# A helical minibinder against MutT from Thalassovita

The binder covers a surface of the mutator protein MutT from Thalassovita that combines loops, short stretches of strand and a glutamate-rich helix. The binder has 82 residues and presents mainly its second helix.

Target sequence: MQLLDNGQAPMQAGWDQTDIAFKGANVILFVGDRLTVLLRDDKPTINWPNHWDLPGGLMEPGESPATCAIREVAEETAITLCRSDFTWARCFVREGELPTWFLAAHLQETRAAELSLGDEGQALERWPVDHFLRHPRAIPPFRDRLRIYLNDQNQQGG

Starting binder sequence: MSDIDKRQKKILKAVEEIIKEAAKSKDVPPNTVSNLKDLYGAMKKQVKKKNDEYFNFKKVIFIALVKKSGLSFGAPFIFLAN

Computed backbone of the complex, before any changes:
């Protein structure tokens, strides 16, 4: 098993386990060298209205974090991922809440033609990652979690 | 539109109004408002899918109860709907 510089496995235990409690999953999805992002609807009844989001959502019965992520990405972007596409998975917990999982996948640029906005959201785009990190209407905790991913990748690769 | 569809939409509207009032209240924790919004989104998704098992409210309600409790017993309870 390949470990990060801090001794952590790239895939945190539980990432594909169906009997764990978790809230949902999001995917840091690169197609080519660009991050896939979604603009949330501008409605007062949703969390983070009119903010730039990463594909993901709430778990459904019987799902692991991985299968939740696969279903949500397919629903929101039309991209069908496999478990083997994920190269990083981490669980994030806030006090008093169930864990939220972030997974990462890197697809070839040729997959960009498959991207199609699902039934929800205002837009589906591919951005340089720095644009999301600096954007004033990107979901702030998702910027932080993306930074954690990028730091982990630098420690692995460099 | 069936009587069941009309009732489901009426319930969705009631949840929407609850969210609006909870968001205005200083006594309702922000996490509770956030969880209500997640619940509302899940309910809307199920209405659009036109599930025939009591609109699948059992699944959505169990998810909301797990989130509100902050504990990790939701997965077994979610499967009780079978």
């Amino acid at each position: 098993m390949q470990l990060l510089d801090n001794g952590q496995a790239p895939m945190q235990a539980g990432w594909d386990q169906t009997d764990i409690a978790f809230k949902g999953a999001n995917v840091i999805l690169f197609v080519g060298d660009r991050l896939t992002v979604l603009l949330r609807d501008d409605k007062p009844t949703i969390n983070w209205p009119n903010h730039w989001d990463l594909p993901g959502g709430l778990m459904e019965p019987g799902e692991s974090p991985a299968t939740c992520a696969i279903r949500e990405v397919a629903e929101e972007t039309a991209i069908t991922l496999c478990r083997s596409d994920f190269t990083w998975a981490r669980c994030f917990v806030r006090e008093g809440e169930l864990p939220t999982w972030f997974l990462a996948a890197h697809l070839q640029e040729t997959r960009a033609a498959e991207l199609s906005l699902g039934d929800e959201g205002q837009a589906l785009e591919r951005w340089p990652v720095d644009h999301f990190l600096r954007h004033p209407r990107a979901i702030p905790p998702f910027r932080d979690r993306l930074r954690i991913y990028l730091n982990d990748q630098n420690q692995q690769g460099g | 539109m069936s009587d069941i569809d009309k009732r489901q939409k009426k319930i969705l509207k009631a949840v929407e109004e609850i969210i609006k009032e909870a968001a205005k209240s200083k006594d309702v924790p922000p996490n509770t408002v956030s969880n209500l919004k997640d619940l509302y989104g899940a309910m809307k998704k199920q209405v659009k899918k036109k599930n025939d098992e009591y609109f699948n409210f059992k699944k959505v309600i169990f998810i909301a109860l797990v989130k509100k409790s902050g504990l990790s017993f939701g997965a077994p309870f979610i499967f009780l709907a079978n």

The target loop from Lys43 to Asn47 meets binder Glu16, Ser34, Lys37, Asp38 and Tyr40. Nearby, target Leu58 and Pro61 offer nonpolar surface, while target Glu60, Glu72 and Glu75 pair with binder lysines.

All structures here are computed models, and all binding outcomes are predictions drawn from them. Each candidate carries mutations in the best binder so far, called the template.

## Phe73Tyr

Introducing tyrosine in place of Phe73 leaves predicted affinity essentially unchanged. Neither ring makes steady contact with the target from this binder loop. Binder Ile63 gains contact with target Pro61, without evident benefit, and the template stands.

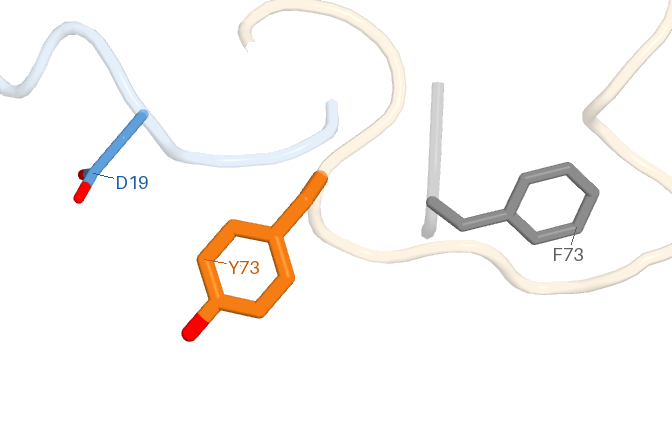
Phe73Tyr near target Asp19, with the old side chain gray, the new one orange and target residues blue. Dashes in these pictures mark polar contacts in a single prediction; the discussion ignores those that don't recur across predictions.

## Thr32Ala, Asp38Asn and Lys48Arg

The binder receives alanine in place of Thr32, asparagine in place of Asp38 and arginine in place of Lys48. Predicted binding improves, and this becomes the template.

Arg48 forms a salt bridge with target Glu120 that the lysine lacked. Asn38 gives up the bridge to target Lys23 but still hydrogen-bonds to target Asn47 and touches Leu58. Position 32 stays out of contact. The pose also shifts: binder Gln46 and Tyr54 engage target Glu60 and Pro61, while binder Val66 and Lys67 disengage. No single mutation can be credited.

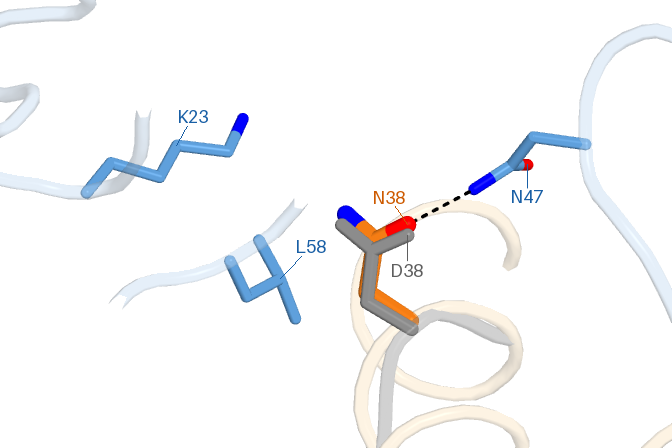
Asp38Asn with target Lys23, Asn47 and Leu58.

## Gln46Glu

With glutamate in place of Gln46, predicted engagement is reduced, and the template is kept. The glutamine hydrogen-bonds to target Glu60, whereas the candidate has no reliable modelled placement. Exchanging an amide for a carboxylate beside another carboxylate probably turns attraction into repulsion.

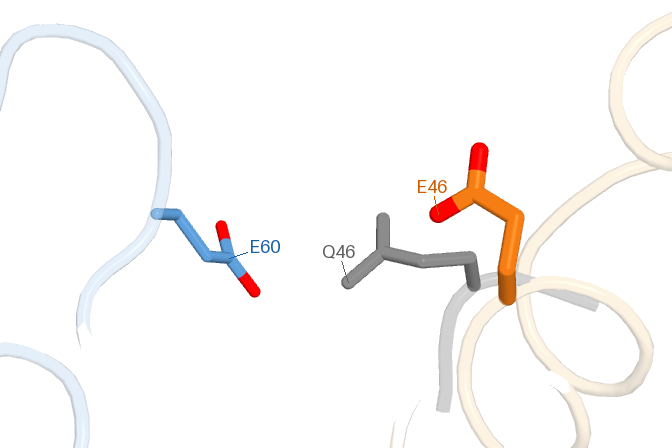
Gln46Glu with target Glu60.

## Ser34Arg, Arg48Asn and Tyr54Arg

For arginine in place of Ser34, asparagine in place of Arg48 and arginine in place of Tyr54, predicted affinity is diminished. The original residues respectively hydrogen-bond to target Asn47, pair with Glu120 and rest against Glu60 and Pro61. The candidate's position on the target is uncertain, so the damage cannot be apportioned. The template stays.

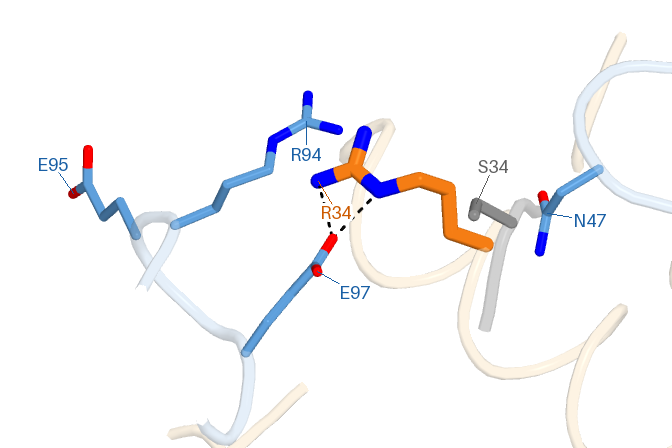
Ser34Arg with target Asn47, Arg94, Glu95 and Glu97.

## Gly41Glu

The candidate with glutamate in place of Gly41 appears to have far higher predicted affinity, and becomes the template. Glycine made no steady contact. Glutamate forms a salt bridge with target Arg40 and lies against Ile46, which apparently outweighs its closeness to target Glu120. Binder Lys20 and Tyr40 also gain contacts, with target Thr45 and Ile46 respectively.

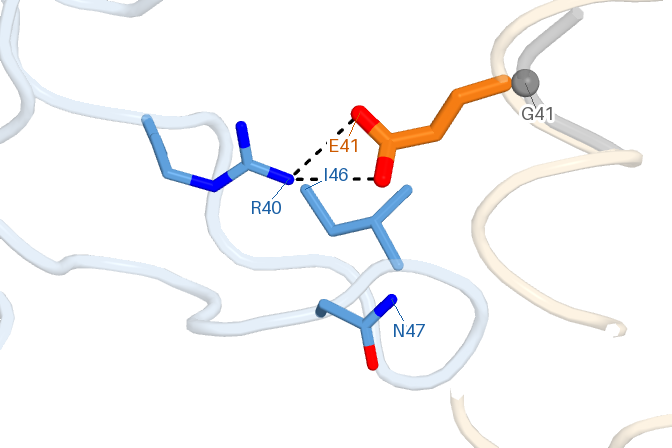
Gly41Glu with target Arg40, Ile46 and Asn47.

## Phe57Tyr

Introducing tyrosine in place of Phe57 leaves predicted affinity about the same. The tyrosine reaches target Pro61, where phenylalanine had no steady contact. Aromatic rings pack well on proline, but this contact seems to add little, and the mutation is not adopted.

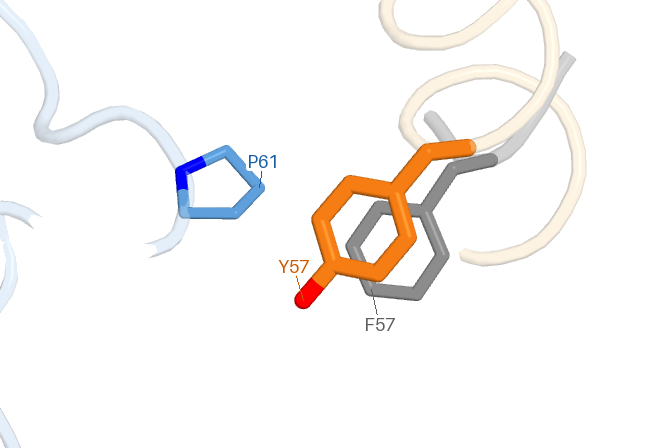
Phe57Tyr with target Pro61.

## Lys45Met

The binder receives methionine in place of Lys45. Predicted binding is severely impaired, and the lysine stays. Although near target Arg71, it forms salt bridges with target Glu72 and Glu75. Methionine has similar reach but no charge, and yields no dependable modelled complex, suggesting that this charge pairing anchors the binder.

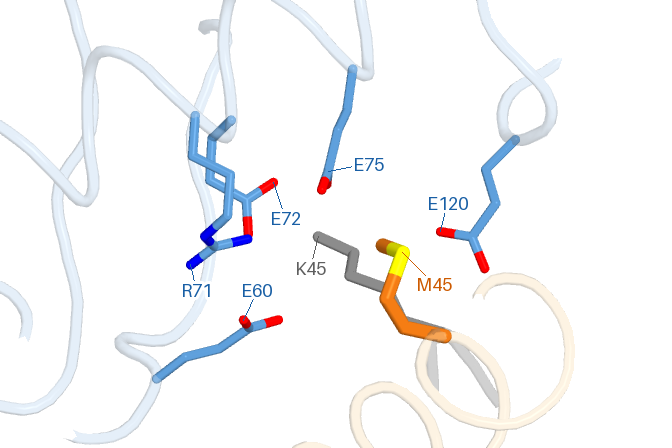
Lys45Met with target Glu60, Arg71, Glu72, Glu75 and Glu120.

## Lys20Leu

With leucine in place of Lys20, predicted engagement improves, and the mutation joins the template. Lysine touches target Thr45, while leucine covers Pro44 as well. A branched hydrocarbon probably suits the proline ring and threonine methyl group better than a flexible, charged chain.

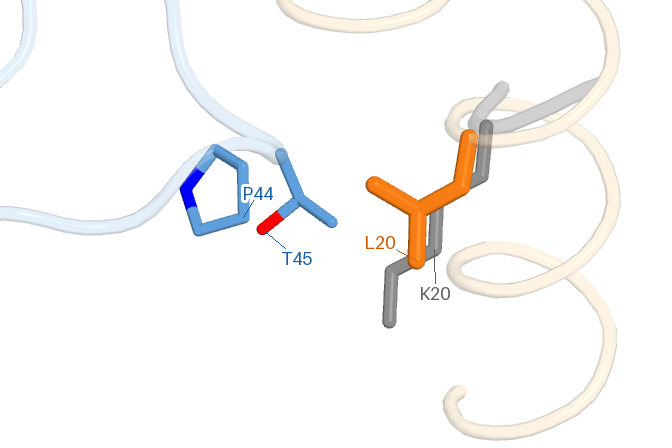
Lys20Leu with target Pro44 and Thr45.

## Lys44Leu, Phe57Tyr and Lys58Phe

For leucine in place of Lys44, tyrosine in place of Phe57 and phenylalanine in place of Lys58, predicted affinity is improved. All three enter the template.

Leu44 only grazes the target but removes a positive charge beside target Lys43. Tyr57 again meets target Pro61, and Phe58 lies on target Leu58 and Glu60, where lysine made no steady contact. Binder Glu41 gains a hydrogen bond to the target's Asn47 backbone, and binder Lys45 trades target Glu75 for Glu76, moving away from Arg71. Since Tyr57 alone was neutral, the other mutations or the combination probably account for the gain.

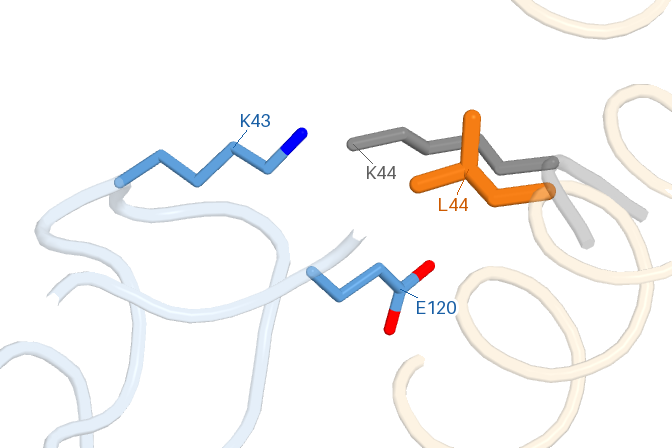
Lys44Leu with target Lys43 and Glu120.

## Asp5Lys

The candidate with lysine in place of Asp5 appears to match the template in predicted affinity. Neither residue makes steady contact with the target, which probably explains why reversing the charge matters so little. The template is retained.

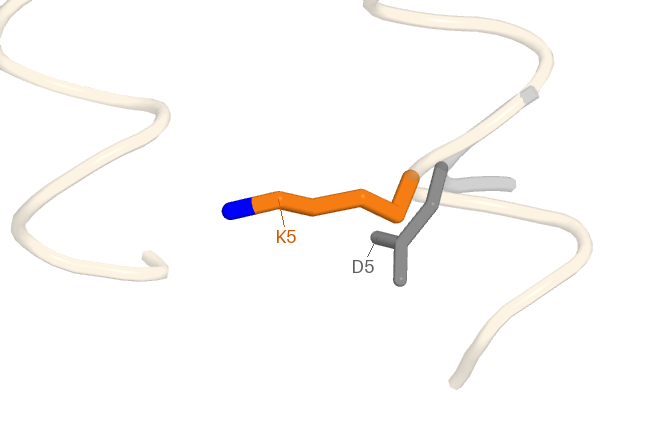
Asp5Lys, with no target residue near enough to draw.

## Glu41Asp, Lys45Arg and Arg48Glu

Introducing aspartate in place of Glu41, arginine in place of Lys45 and glutamate in place of Arg48 sharply decreases predicted affinity. The template stands.

The shorter Asp41 still pairs with target Arg40 but loses Ile46 and the Asn47 backbone. Arg45 adds salt bridges to target Glu75 and Glu120, though it approaches Arg71. Glu48 replaces a salt bridge with like charges beside target Asp119 and Glu120. These losses plausibly outweigh the new bridges, but arginine at 45 cannot be judged separately.

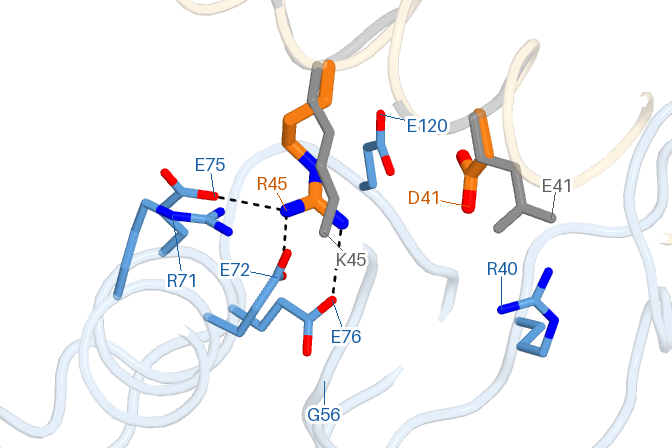
Lys45Arg and Glu41Asp with target Arg40, Gly56, Arg71, Glu72, Glu75, Glu76 and Glu120.

## Glu16His, Lys37Glu and Phe58Leu

The binder receives histidine in place of Glu16, glutamate in place of Lys37 and leucine in place of Phe58. Predicted binding is greatly impaired, and the template stays. Glu16 touches target Thr45, Lys37 lies along target Thr45, Ile46 and Asn47, and Phe58 covers target Leu58 and Glu60. Disturbing the loop contacts may be costly, but without a trustworthy placement the cause remains open.

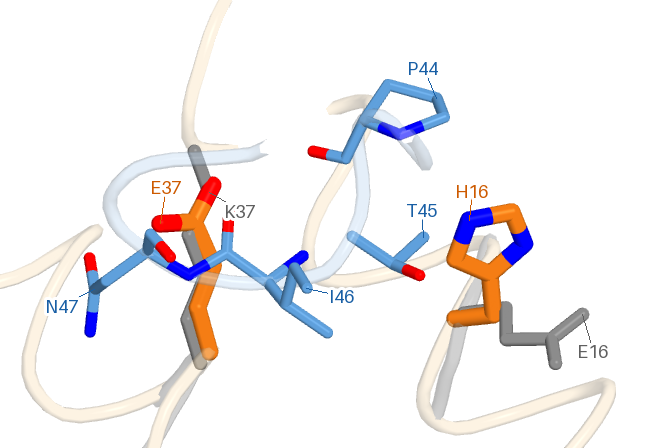
Lys37Glu and Glu16His, laid onto the template's pose, with target Pro44, Thr45, Ile46 and Asn47.

## Gln46Glu, Arg48Tyr and Lys49Leu

With glutamate in place of Gln46, tyrosine in place of Arg48 and leucine in place of Lys49, predicted engagement is much reduced. None is kept.

Glu46 loses target Glu60 and sits by the like-charged Asp119. Tyr48 abandons target Glu120 for hydrogen bonds to Glu60 and Arg71. Leu49 makes no steady contact, whereas lysine bridged target Glu60 and Glu75. Removing positive charges and adding a negative one probably suits this acidic surface poorly.

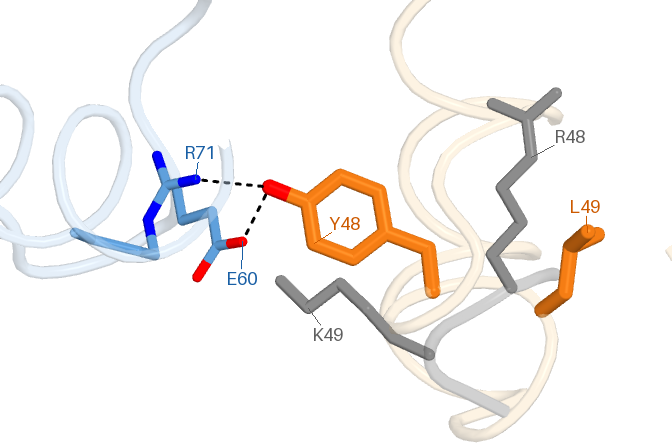
Arg48Tyr and Lys49Leu with target Glu60 and Arg71, the old binder laid onto the new pose.

## Glu41Asp, Ala42Glu and Arg48Asn

For aspartate in place of Glu41, glutamate in place of Ala42 and asparagine in place of Arg48, predicted affinity is greatly diminished. The template is kept.

Asp41 again holds target Arg40 but loses Ile46 and Asn47. Glu42 preserves alanine's contact with target Leu58 and adds a backbone hydrogen bond there, yet brings negative charge near target Glu60 and Glu72. Asn48 offers target Glu120 a hydrogen bond instead of a salt bridge. Poorer charge matching is a plausible shared cause.

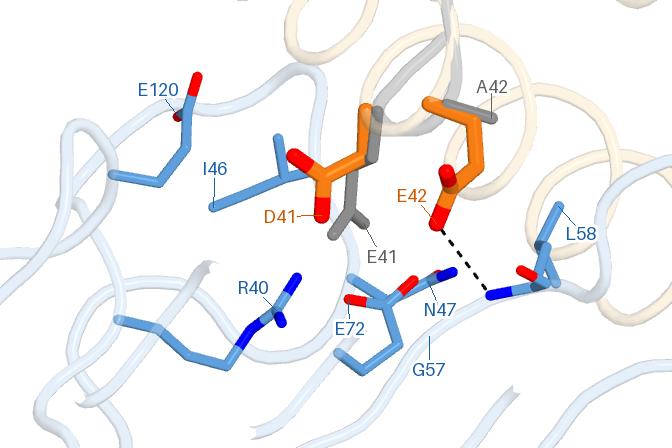
Glu41Asp and Ala42Glu with target Arg40, Ile46, Asn47, Gly57, Leu58, Glu72 and Glu120.

## Asn31Gln, Arg48His and Phe58Asn

The candidate with glutamine in place of Asn31, histidine in place of Arg48 and asparagine in place of Phe58 appears level with the template in predicted affinity, and is not adopted.

Gln31 hydrogen-bonds to target Glu97, which asparagine only brushed. His48 touches target Asp119 and replaces the salt bridge to Glu120 with a hydrogen bond. Asn58 loses the phenylalanine's packing. Gains may offset losses, and neither Arg48 nor Phe58 seems indispensable.

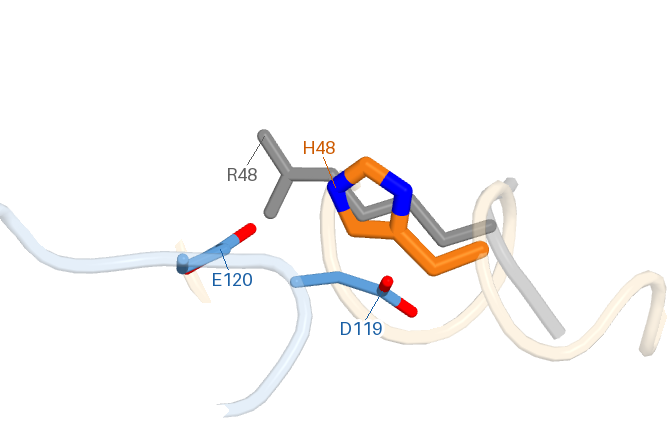
Arg48His with target Asp119 and Glu120.

## Leu12Ile

Introducing isoleucine in place of Leu12 leaves predicted affinity effectively unchanged. Neither isomer steadily touches the target. Binder Ile19 and Tyr40 make new contacts with target Thr45, to no evident advantage, and the template remains.

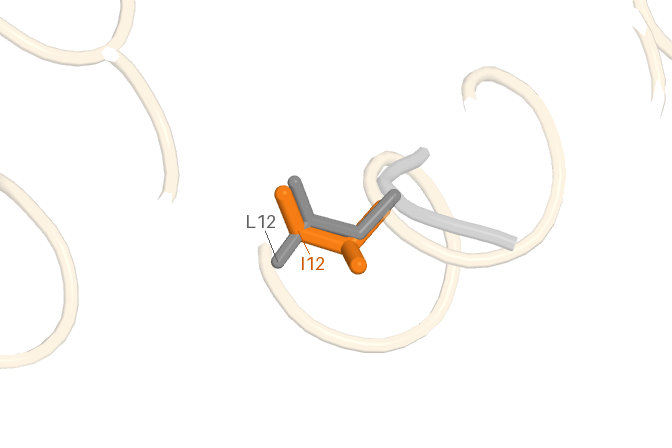
Leu12Ile, with no target residue within drawing range.

## Gln46Arg, Lys49Asn and Tyr54Trp

The binder receives arginine in place of Gln46, asparagine in place of Lys49 and tryptophan in place of Tyr54. Predicted binding is impaired, and the template stands.

Arg46, formerly hydrogen-bonded to target Glu60, now bridges Glu60 and Glu75 but approaches Arg71. Asn49 surrenders those same bridges, keeping a hydrogen bond to target Glu75. Trp54 preserves packing on target Glu60 and Pro61 and adds a hydrogen bond to Glu60. The contacts do not clearly explain the decline.

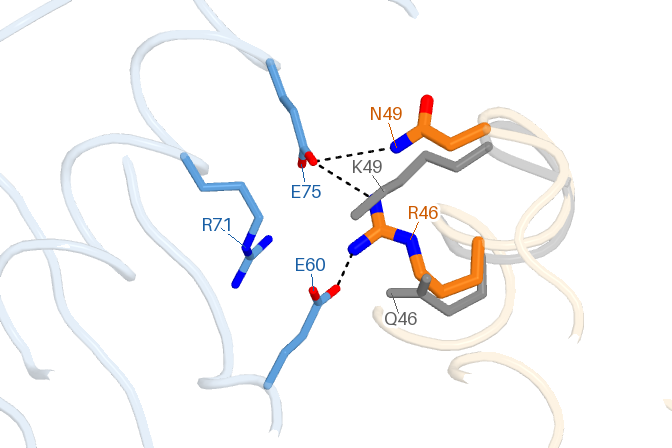
Lys49Asn and Gln46Arg with target Glu60, Arg71 and Glu75.

## What the target asks of a binder

The best design is the template completed by Leu44, Tyr57 and Phe58, which also carries Leu20, Ala32, Asn38, Glu41 and Arg48. Its interface is confidently modelled, and its predicted binding is far better than the starting binder's.

Final binder sequence: MSDIDKRQKKILKAVEEIILEAAKSKDVPPNAVSNLKNLYEAMLKQVRKKNDEYFNYFKVIFIALVKKSGLSFGAPFIFLAN

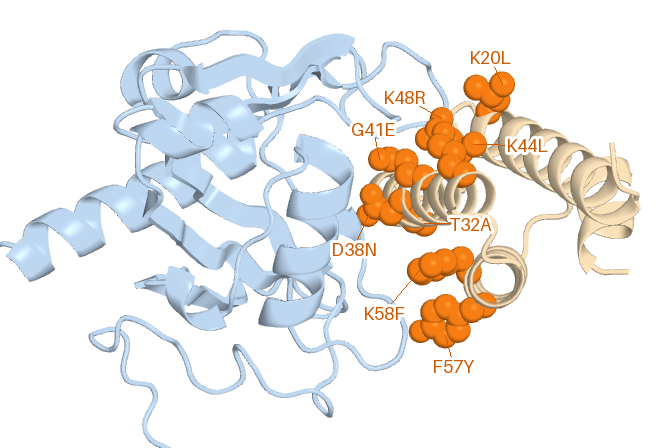
The whole final complex, with the target pale blue, the binder pale orange and side chains that differ from the start as orange spheres.

The predictions favor a second helix whose charges mirror the target's. The clearest evidence supports glutamate at binder position 41, reaching target Arg40 and Ile46, and a positive side chain at 45, facing target Glu72 and Glu76. Binder Gln46 and Lys49 complement target Glu60 and Glu75. Arginine at 48 suits target Glu120, although histidine is tolerated in one combination.

Around this core, the models favor leucine at binder position 20 against target Pro44 and Thr45. They retain binder Ser34 and Asn38 as hydrogen-bond partners for target Asn47, and binder Lys37 and Tyr40 along the same loop. Aromatic residues at binder positions 54, 57 and 58 cover target Leu58, Glu60 and Pro61, though their individual value is less certain.

The predictions argue against removing the charge at binder position 45 or placing an acid at 46. From combined mutations only, they also discourage acids at 37, 42 and 48, shortening Glu41 and neutralizing Lys49.